Biochemist: The target is a TIGR03757 family integrating conjugative element protein from Pasteurellaceae, possibly just one domain of it, and we have a 63-residue minibinder.

The target sequence is MQAKTSFYIAPLLLFSVVASANPANQLADIKVKVFTSQTYPIQQSHLADVVYHLDSVEKLEESFLPNLSTDPTQAEQQVRQVMKTTEWKQFETKLKIAYQGVIEGWKQGVMKIPAVVFETSNPAYSSVIYGETDVGKAIVLYRDDLLKRGNFQ

The starting binder is DEKKEELKEIIEAVEKILEFLEEEEDEDEEIDVEFAGRRFRLTKGNATFFLFYLSRIYIKLFR

The predicted pose of the binder on its target:
């Protein structure tokens, strides 16, 4: 089993060169995705790559169909009439965009909001922080967690 | 858990409906969407209504 010593040498040399060359690139590879709603206003949102509002579909419905009936048959008829309007195509586009955040939240495994997701190509560096509305603070928490696990300095 | 399974069912229905809405228009075309133990046969007209319905269920899981 001493042959596995050669495995240790080869990966160590490769990682040493990469790690010493540009440690800032490892952090720059991180996408910062926020999942929230109107209940949780986000501070320092400019530090995120994207902010998804998971209540966007509900808000679009309220703005576009403010008098939608609680009776399902009547509501369906109201939507069919709205679909005949010239504004429908623009609304449909906004609806698809709003649902992209819902789908992305599921894909990232988001189960609560507010959530700040740190997505990387290496799952060892990916994580989610719940309950923090300040993106700057979330980034500090993320870096501190990585240092505590010995993944970054 | 039951929340994760309900979320999965919502997402699957949403993705199917969004794909349907992006297809070339055929006013007679329908799809079947399963949700909450029921099968819903939807035209493009009422598929949009179903997206509003799913959104109301979805956001309650985060309140």
């Amino acid at each position: 089993m001493q042959a596995k010593t050669s495995f240790y040498i080869a990966p160590l040399l490769l990682f040493s060169v990469v790690a010493s060359a540009n440690p800032a690139n490892q952090l720059a590879d991180i996408k910062v995705k926020v999942f929230t709603s109107q209940t949780y206003p986000i501070q320092q949102s400019h530090l995120a790559d994207v902010v998804y509002h998971l209540d966007s579909v509900e808000k679009l419905e309220e703005s576009f169909l403010p008098n939608l009936s609680t009776d399902p048959t009547q509501a369906e008829q109201q939507v069919r009439q709205v679909m005949k309007t010239t504004e429908w195509k623009q609304f449909e586009t906004k609806l698809k965009i709003a649902y992209q955040g819902v789908i992305e939240g599921w894909k990232q495994g988001v189960m609560k909001i507010p959530a700040v997701v740190f997505e990387t190509s290496n799952p060892a560096y990916s994580s989610v922080i719940y309950g923090e509305t300040d993106v700057g603070k979330a980034i500090v928490l993320y870096r501190d967690d990585l240092l505590k696990r010995g993944n970054f300095q | 858990d039951e929340k994760k399974e309900e979320l999965k069912e919502i997402i699957e229905a949403v993705e199917k409906i969004l794909e349907f809405l992006e297809e070339e228009e055929d006013e007679d075309e329908e799809i079947d969407v399963e949700f909450a133990g029921r099968r819903f046969r939807l035209t493009k007209g009422n598929a949009t209504f179903f997206l509003f319905y799913l959104s109301r269920i979805y956001i309650k899981l985060f309140r």

What does the site look like?

Structural biologist: It is mostly helical. Target residues L65, V79, W88, F91, L95, Y99, V102 and W106 offer hydrophobic surface, along with loop residues L54, M111 and I113. Charges such as E61, E76, R80 and K96 lie among them. Two binder helices cover the site. All structures and outcomes here are model predictions, so experiments might show something different.

Biochemist: Does K8R/F62I strengthen the binder's hold on the target?

Structural biologist: Yes, predicted binding is stronger, and this becomes the current lead. In the first helix, R8 lies against target W106 as the lysine did. In the second, I62 keeps target L54, M111 and I113, gives up K112, and adds a backbone-to-backbone hydrogen bond with I113. The smaller side chain may let the backbones approach, though either mutation could be responsible for the gain.

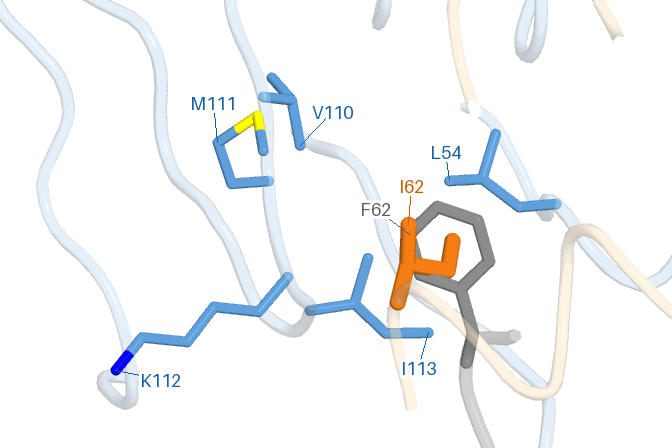
F62I beside target L54, M111, K112 and I113, with the old side chain gray, the new one orange and target residues blue. Dashes in these pictures mark polar contacts in a single prediction; the description keeps to bonds found in a majority of the models.

Biochemist: Is binding preserved, improved or reduced after F52G/L54F?

Structural biologist: Greatly reduced in the prediction, with no reliable pose. The lead's F52, in the second helix, rests on target V57, E61 and F91, while the binder's L54 only grazes target Y99. Glycine removes the ring and favors helices poorly, which is a likely cause.

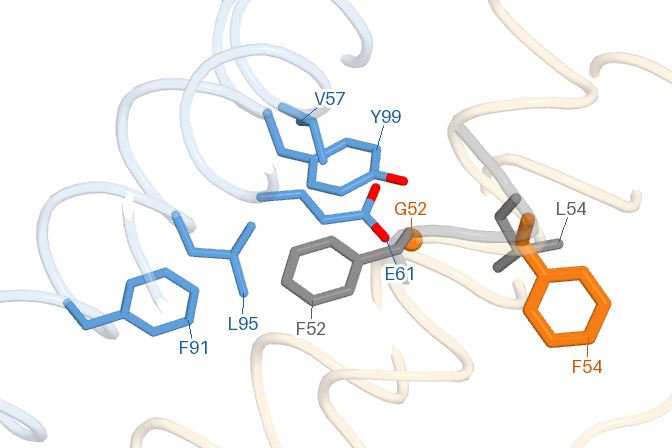
F52G/L54F laid onto the earlier pose, near target V57, E61, F91 and Y99.

Biochemist: Can R8F/F49N/R56M be regarded as beneficial?

Structural biologist: No, it is predicted to be very detrimental, and the binder has no dependable placement. Methionine cannot reproduce R56's salt bridge to target E61, and polar asparagine is a poor substitute for F49 against target L65, L68 and V79. R8's contact with target W106 is also at stake.

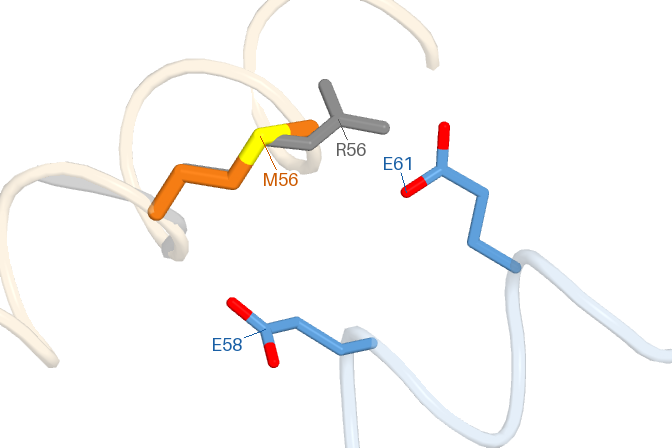
R56M laid onto the earlier pose, near target E58 and E61.

Biochemist: How does E27S/S55V alter the interaction?

Structural biologist: The modelled interaction is sharply diminished. Binder loop residue 27 loses its faint contact with target R80 and K84. In the second helix, V55 still touches target V57, but the backbone hydrogen bond from that position to target Y99 disappears. A branched side chain may crowd this spot.

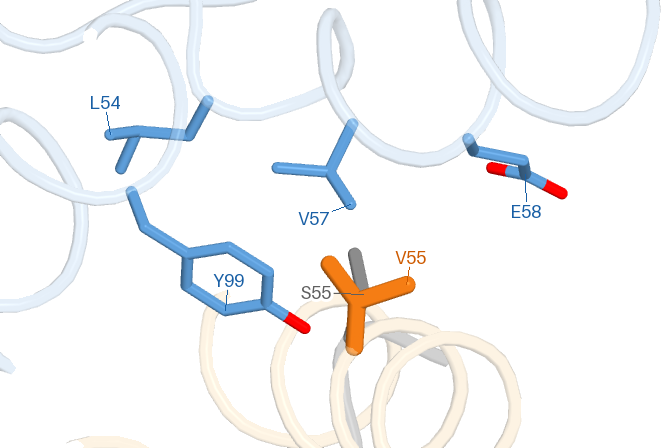
S55V among target L54, V57, E58 and Y99.

Biochemist: Does K4A/I11V/L21Q strengthen the hold?

Structural biologist: No, predicted binding gets weaker. All three lie in the first helix. A4 only brushes target W106, where lysine rested against it, and V11 keeps W106 but no longer reaches target V102. Position 21 stays marginal beside target E92. Shorter side chains seem to leave the tryptophan patch less well covered.

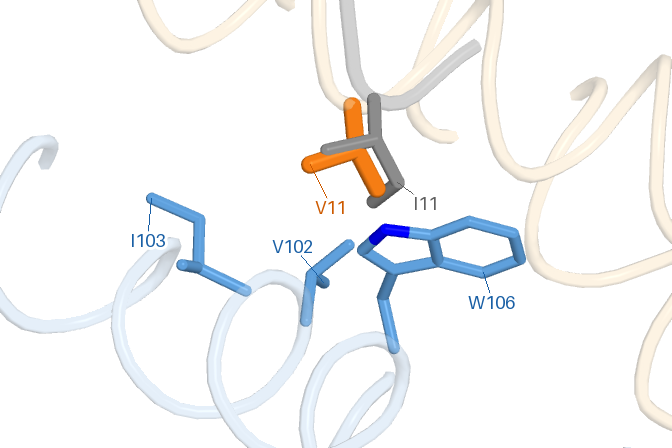
I11V beside target V102, I103 and W106.

Biochemist: Is binding preserved, improved or reduced with E27W/F52N?

Structural biologist: Heavily reduced, by prediction, and the pose is uncertain. Small, polar asparagine probably cannot replace the binder's ring against target V57 and F91. Tryptophan also removes the binder's negative charge near target R80 and K84.

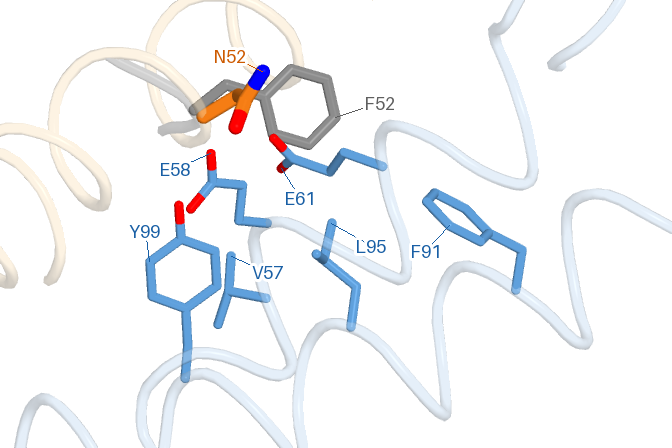
F52N with target V57, E61, F91 and L95.

Biochemist: Would E27R/F52Y be beneficial?

Structural biologist: No, it is computed to be strongly detrimental, without a trustworthy pose. Tyrosine keeps the ring but adds a hydroxyl that may not suit the surface around target F91. Arginine brings a positive charge toward target R80 and K84, so there are two suspects.

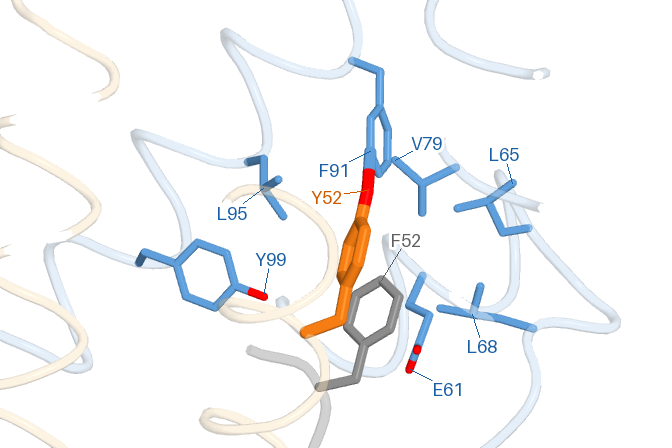
F52Y with target E61, L65, F91 and L95.

Biochemist: What does L7Y/F52R/I62Y do to the interaction?

Structural biologist: It is predicted to diminish it severely, leaving no credible pose. Three hydrophobic contacts change together: binder L7 on target W106 and M111, F52 on target F91, and I62 on target L54, M111 and I113. Bulkier or charged replacements plausibly fit these surfaces badly.

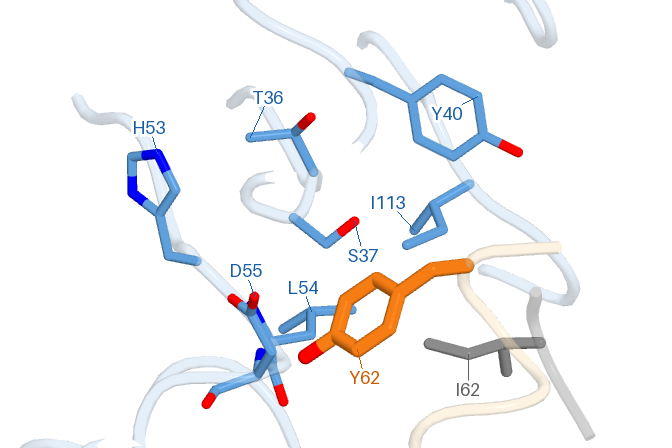
I62Y laid onto the earlier pose, near target Y40, L54, D55 and I113.

Biochemist: Does L51M/I59D tighten the binder's grip?

Structural biologist: No, predicted binding is much weaker. In the second helix, M51 retains its packing and backbone hydrogen bond with target Y99 but loses target L95. D59 gives up the isoleucine's contacts with target L54 and D55 and sits close to target E58. Repulsion between those acids probably adds to the lost packing.

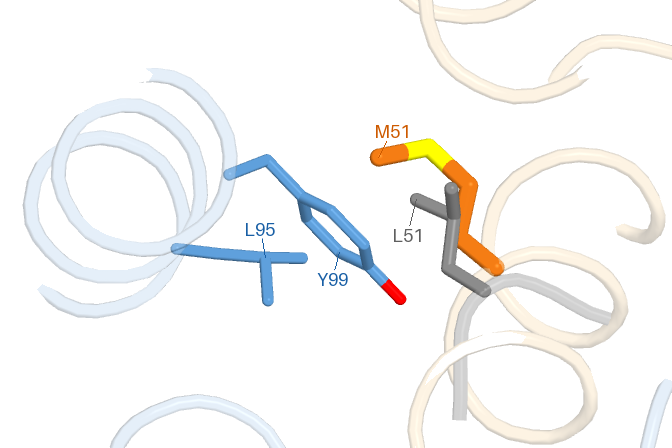
L51M beside target L95 and Y99.

Biochemist: Is binding preserved, improved or reduced following F52N/S55P?

Structural biologist: Drastically reduced in the model, which settles on no convincing pose. The ring against target F91 is gone again. Proline may also distort the second helix just where S55 meets target V57 and hydrogen-bonds through its backbone to target Y99.

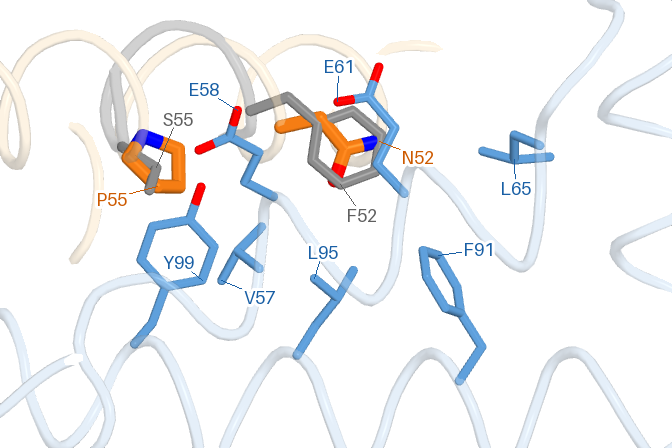
F52N/S55P with target V57, E61, F91 and Y99.

Biochemist: Can V14F/L61V be counted as beneficial?

Structural biologist: No, the predicted effect is very detrimental. F14, in the first helix, keeps target Y99 and adds V102, while binder position 61 still only skims target M111. Elsewhere some contacts form, but binder K4 leaves target W106 and binder E22 loses its salt bridge to target K96. The larger ring may nudge the helix out of place.

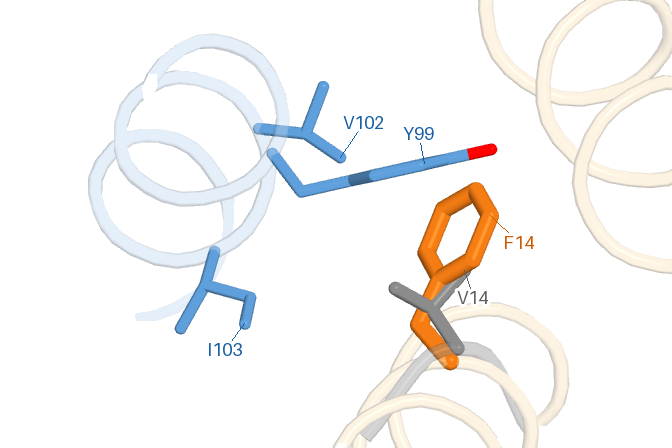
V14F beside target Y99, V102 and I103.

Biochemist: How does E15K/E22I/I62R change the interaction?

Structural biologist: It is expected to be greatly diminished, and no pose can be trusted. In the first helix, the charge beside target I103 is reversed and the salt bridge to target K96 becomes impossible. Arginine at binder position 62 also brings charge to a hydrophobic patch next to target K112. Any of these could matter.

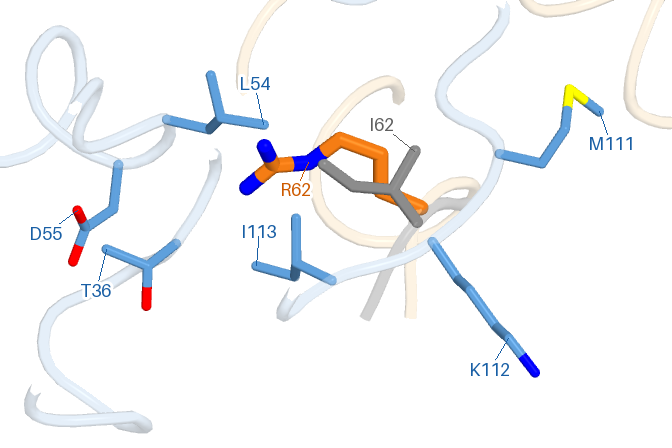
I62R laid onto the earlier pose, near target L54, M111, K112 and I113.

Biochemist: Does Y58W/L61V strengthen the hold?

Structural biologist: No, computed binding gets far weaker. In the second helix, W58 keeps target V102 but trades target L54 for W106, and binder F49 loses target L65 and V79. V61 remains peripheral. Tyrosine may simply fit better, although both steps containing L61V do badly, so the valine could contribute.

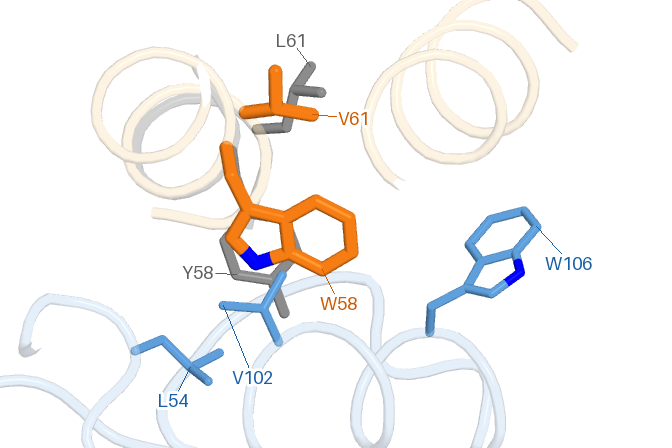
Y58W/L61V with target L54, V102 and W106.

Biochemist: Is binding preserved, improved or reduced by L18F/E27V/F52Y?

Structural biologist: Markedly reduced, as modelled, with no well-defined pose. The lead's L18, in the first helix, lies against target K96 and Y99, where a ring may be too large. Tyrosine at binder position 52 again accompanies a large loss, but again the acid at 27 is removed too.

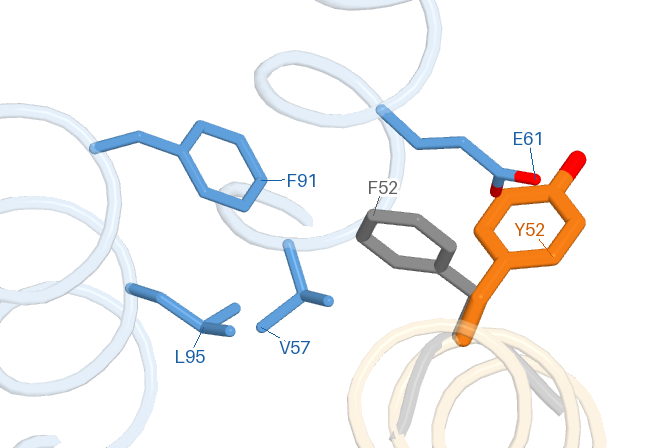
F52Y laid onto the earlier pose, near target V57, E61, F91 and L95.

Biochemist: Is L21H/F52H/I62Q beneficial for engaging the target?

Structural biologist: No, it is predicted to be highly detrimental, and the binder shifts. H21 reaches target W88, and H52 hydrogen-bonds to target E61 but leaves V57 and F91. Q62 makes no lasting contact, and binder K3 and L7 come off target M111. New polar contacts apparently do not repay the lost hydrophobic ones.

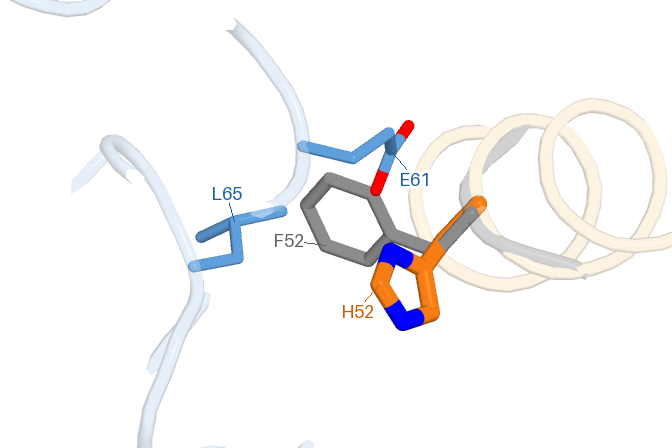
F52H near target E61 and L65, with the old binder laid onto the new pose.

Biochemist: How does L61M/I62L affect the interaction?

Structural biologist: The predicted interaction is diminished. M61 remains at the fringe of target M111. L62 keeps the backbone hydrogen bond and packing with target I113, but exchanges target L54 and M111 for K112. That suggests side-chain shape matters here, beyond hydrophobicity and the hydrogen bond.

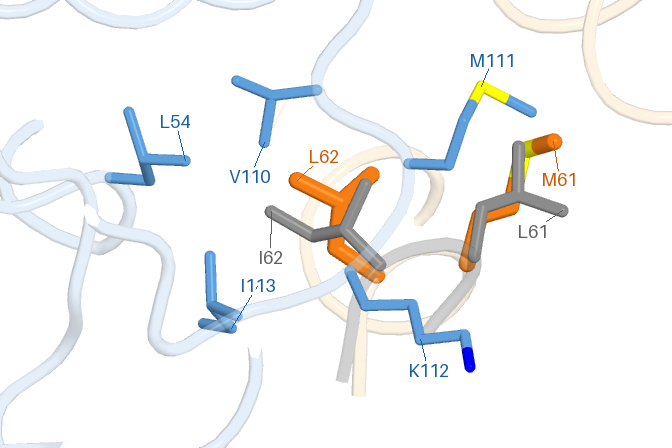
L61M/I62L with target L54, M111, K112 and I113.

Biochemist: Does R8H/K44H/L54H make the binder hold more firmly?

Structural biologist: No, predicted binding drops steeply and the placement is unreliable. The lead's R8 and K44 lie against target W106 and M83, respectively, and histidine has less reach than either. The binder's L54 hardly meets the target, so changing it might instead disturb the binder's own packing.

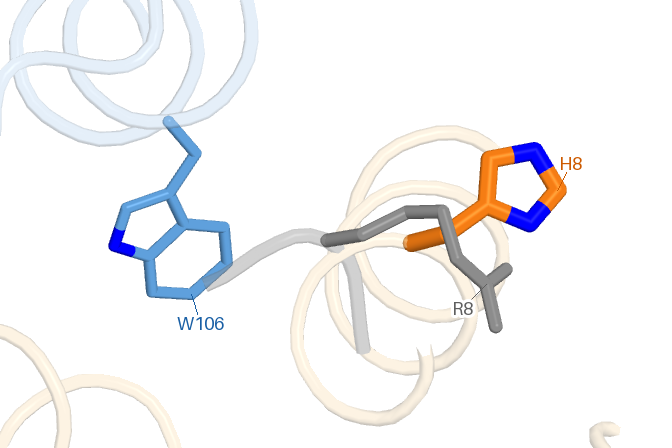
R8H beside target W106.

Biochemist: Is binding preserved, improved or reduced after K4E/G45A/F49L?

Structural biologist: Improved in the prediction, so this becomes the current lead. E4 still rests on target W106. In the second helix, A45 makes firm contact with target V79, which glycine only grazed, and alanine generally favors a helix. L49 keeps target L68 and V79 and swaps L65 for A75 and E76.

Binder F52 loses target V57, but salt bridges form from binder E27 to target R80 and from binder K44 to target E92. Binder N46 also hydrogen-bonds to target E76. This region seems to seat better, though no single mutation can take the credit.

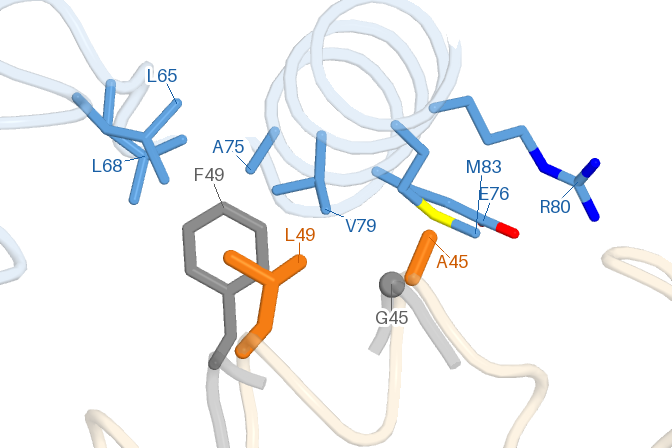
G45A/F49L among target L65, L68, A75, E76 and V79.

Biochemist: Can E15R/L18G/S55F be regarded as beneficial?

Structural biologist: No, it is expected to be very detrimental. R15 leaves target I103, and G18 loses target Y99. F55 touches target Y99, V102, I103 and W106, but gives up V57 and the backbone hydrogen bond to Y99. Binder K44 and T48 lose contacts too, suggesting that the bulky ring unseats the helix.

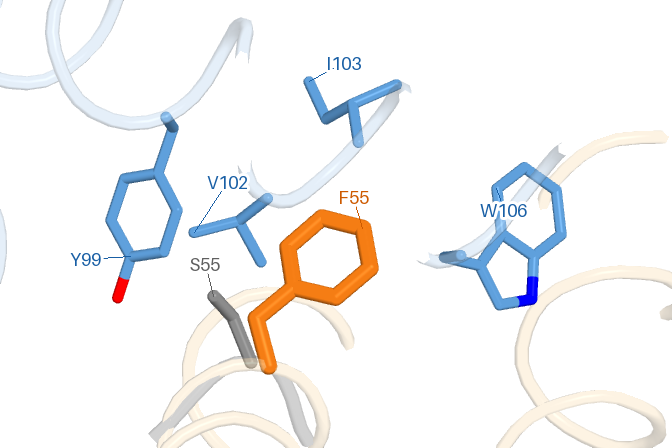
S55F near target Y99, V102, I103 and W106, with the old binder laid onto the new pose.

Biochemist: Which design comes out best overall?

Structural biologist: The current lead, carrying K4E/K8R/G45A/F49L/F62I. Its predicted binding is far better than the starting design's, and its interface is modelled with confidence.

Its sequence is DEKEEELREIIEAVEKILEFLEEEEDEDEEIDVEFAGRRFRLTKANATLFLFYLSRIYIKLIR

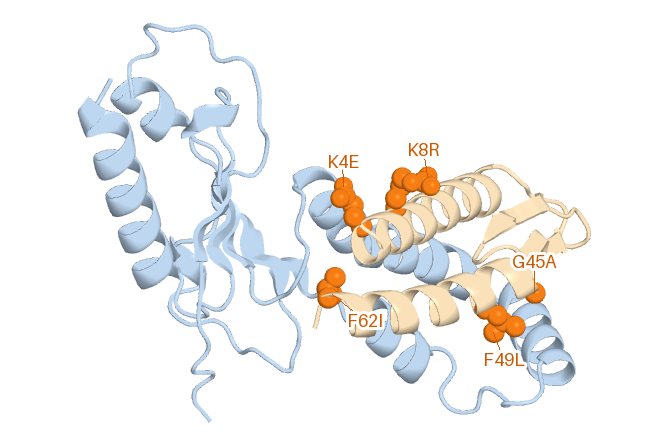
The whole final complex, with the target pale blue, the binder pale orange and side chains that differ from the start as orange spheres.

Biochemist: So what does this target want from a binder?

Structural biologist: The predictions favor closely fitted hydrophobic side chains with complementary charges around them, though mutations come in groups and individual preferences are inferences. On the binder's second helix, they favor phenylalanine at 52 against target F91, small serine at 55, and isoleucine at 62 against target L54, M111 and I113. Binder A45 and L49 suit the region around target V79, while binder L51, Y58 and I59 cover target L95, V102 and L54.

On the first helix, they favor L7, I11 and long side chains at 4 and 8 around target W106, with V14 and L18 on target Y99. The favored salt bridges join binder E22 to target K96, binder E27 and D28 to target R80, binder K44 to target E92, and binder R56 to target E61.

They argue against replacing binder F52, enlarging binder positions 14, 55 or 58, putting polar groups at 62, placing an acid near target E58, or introducing glycine or proline into the contact helices.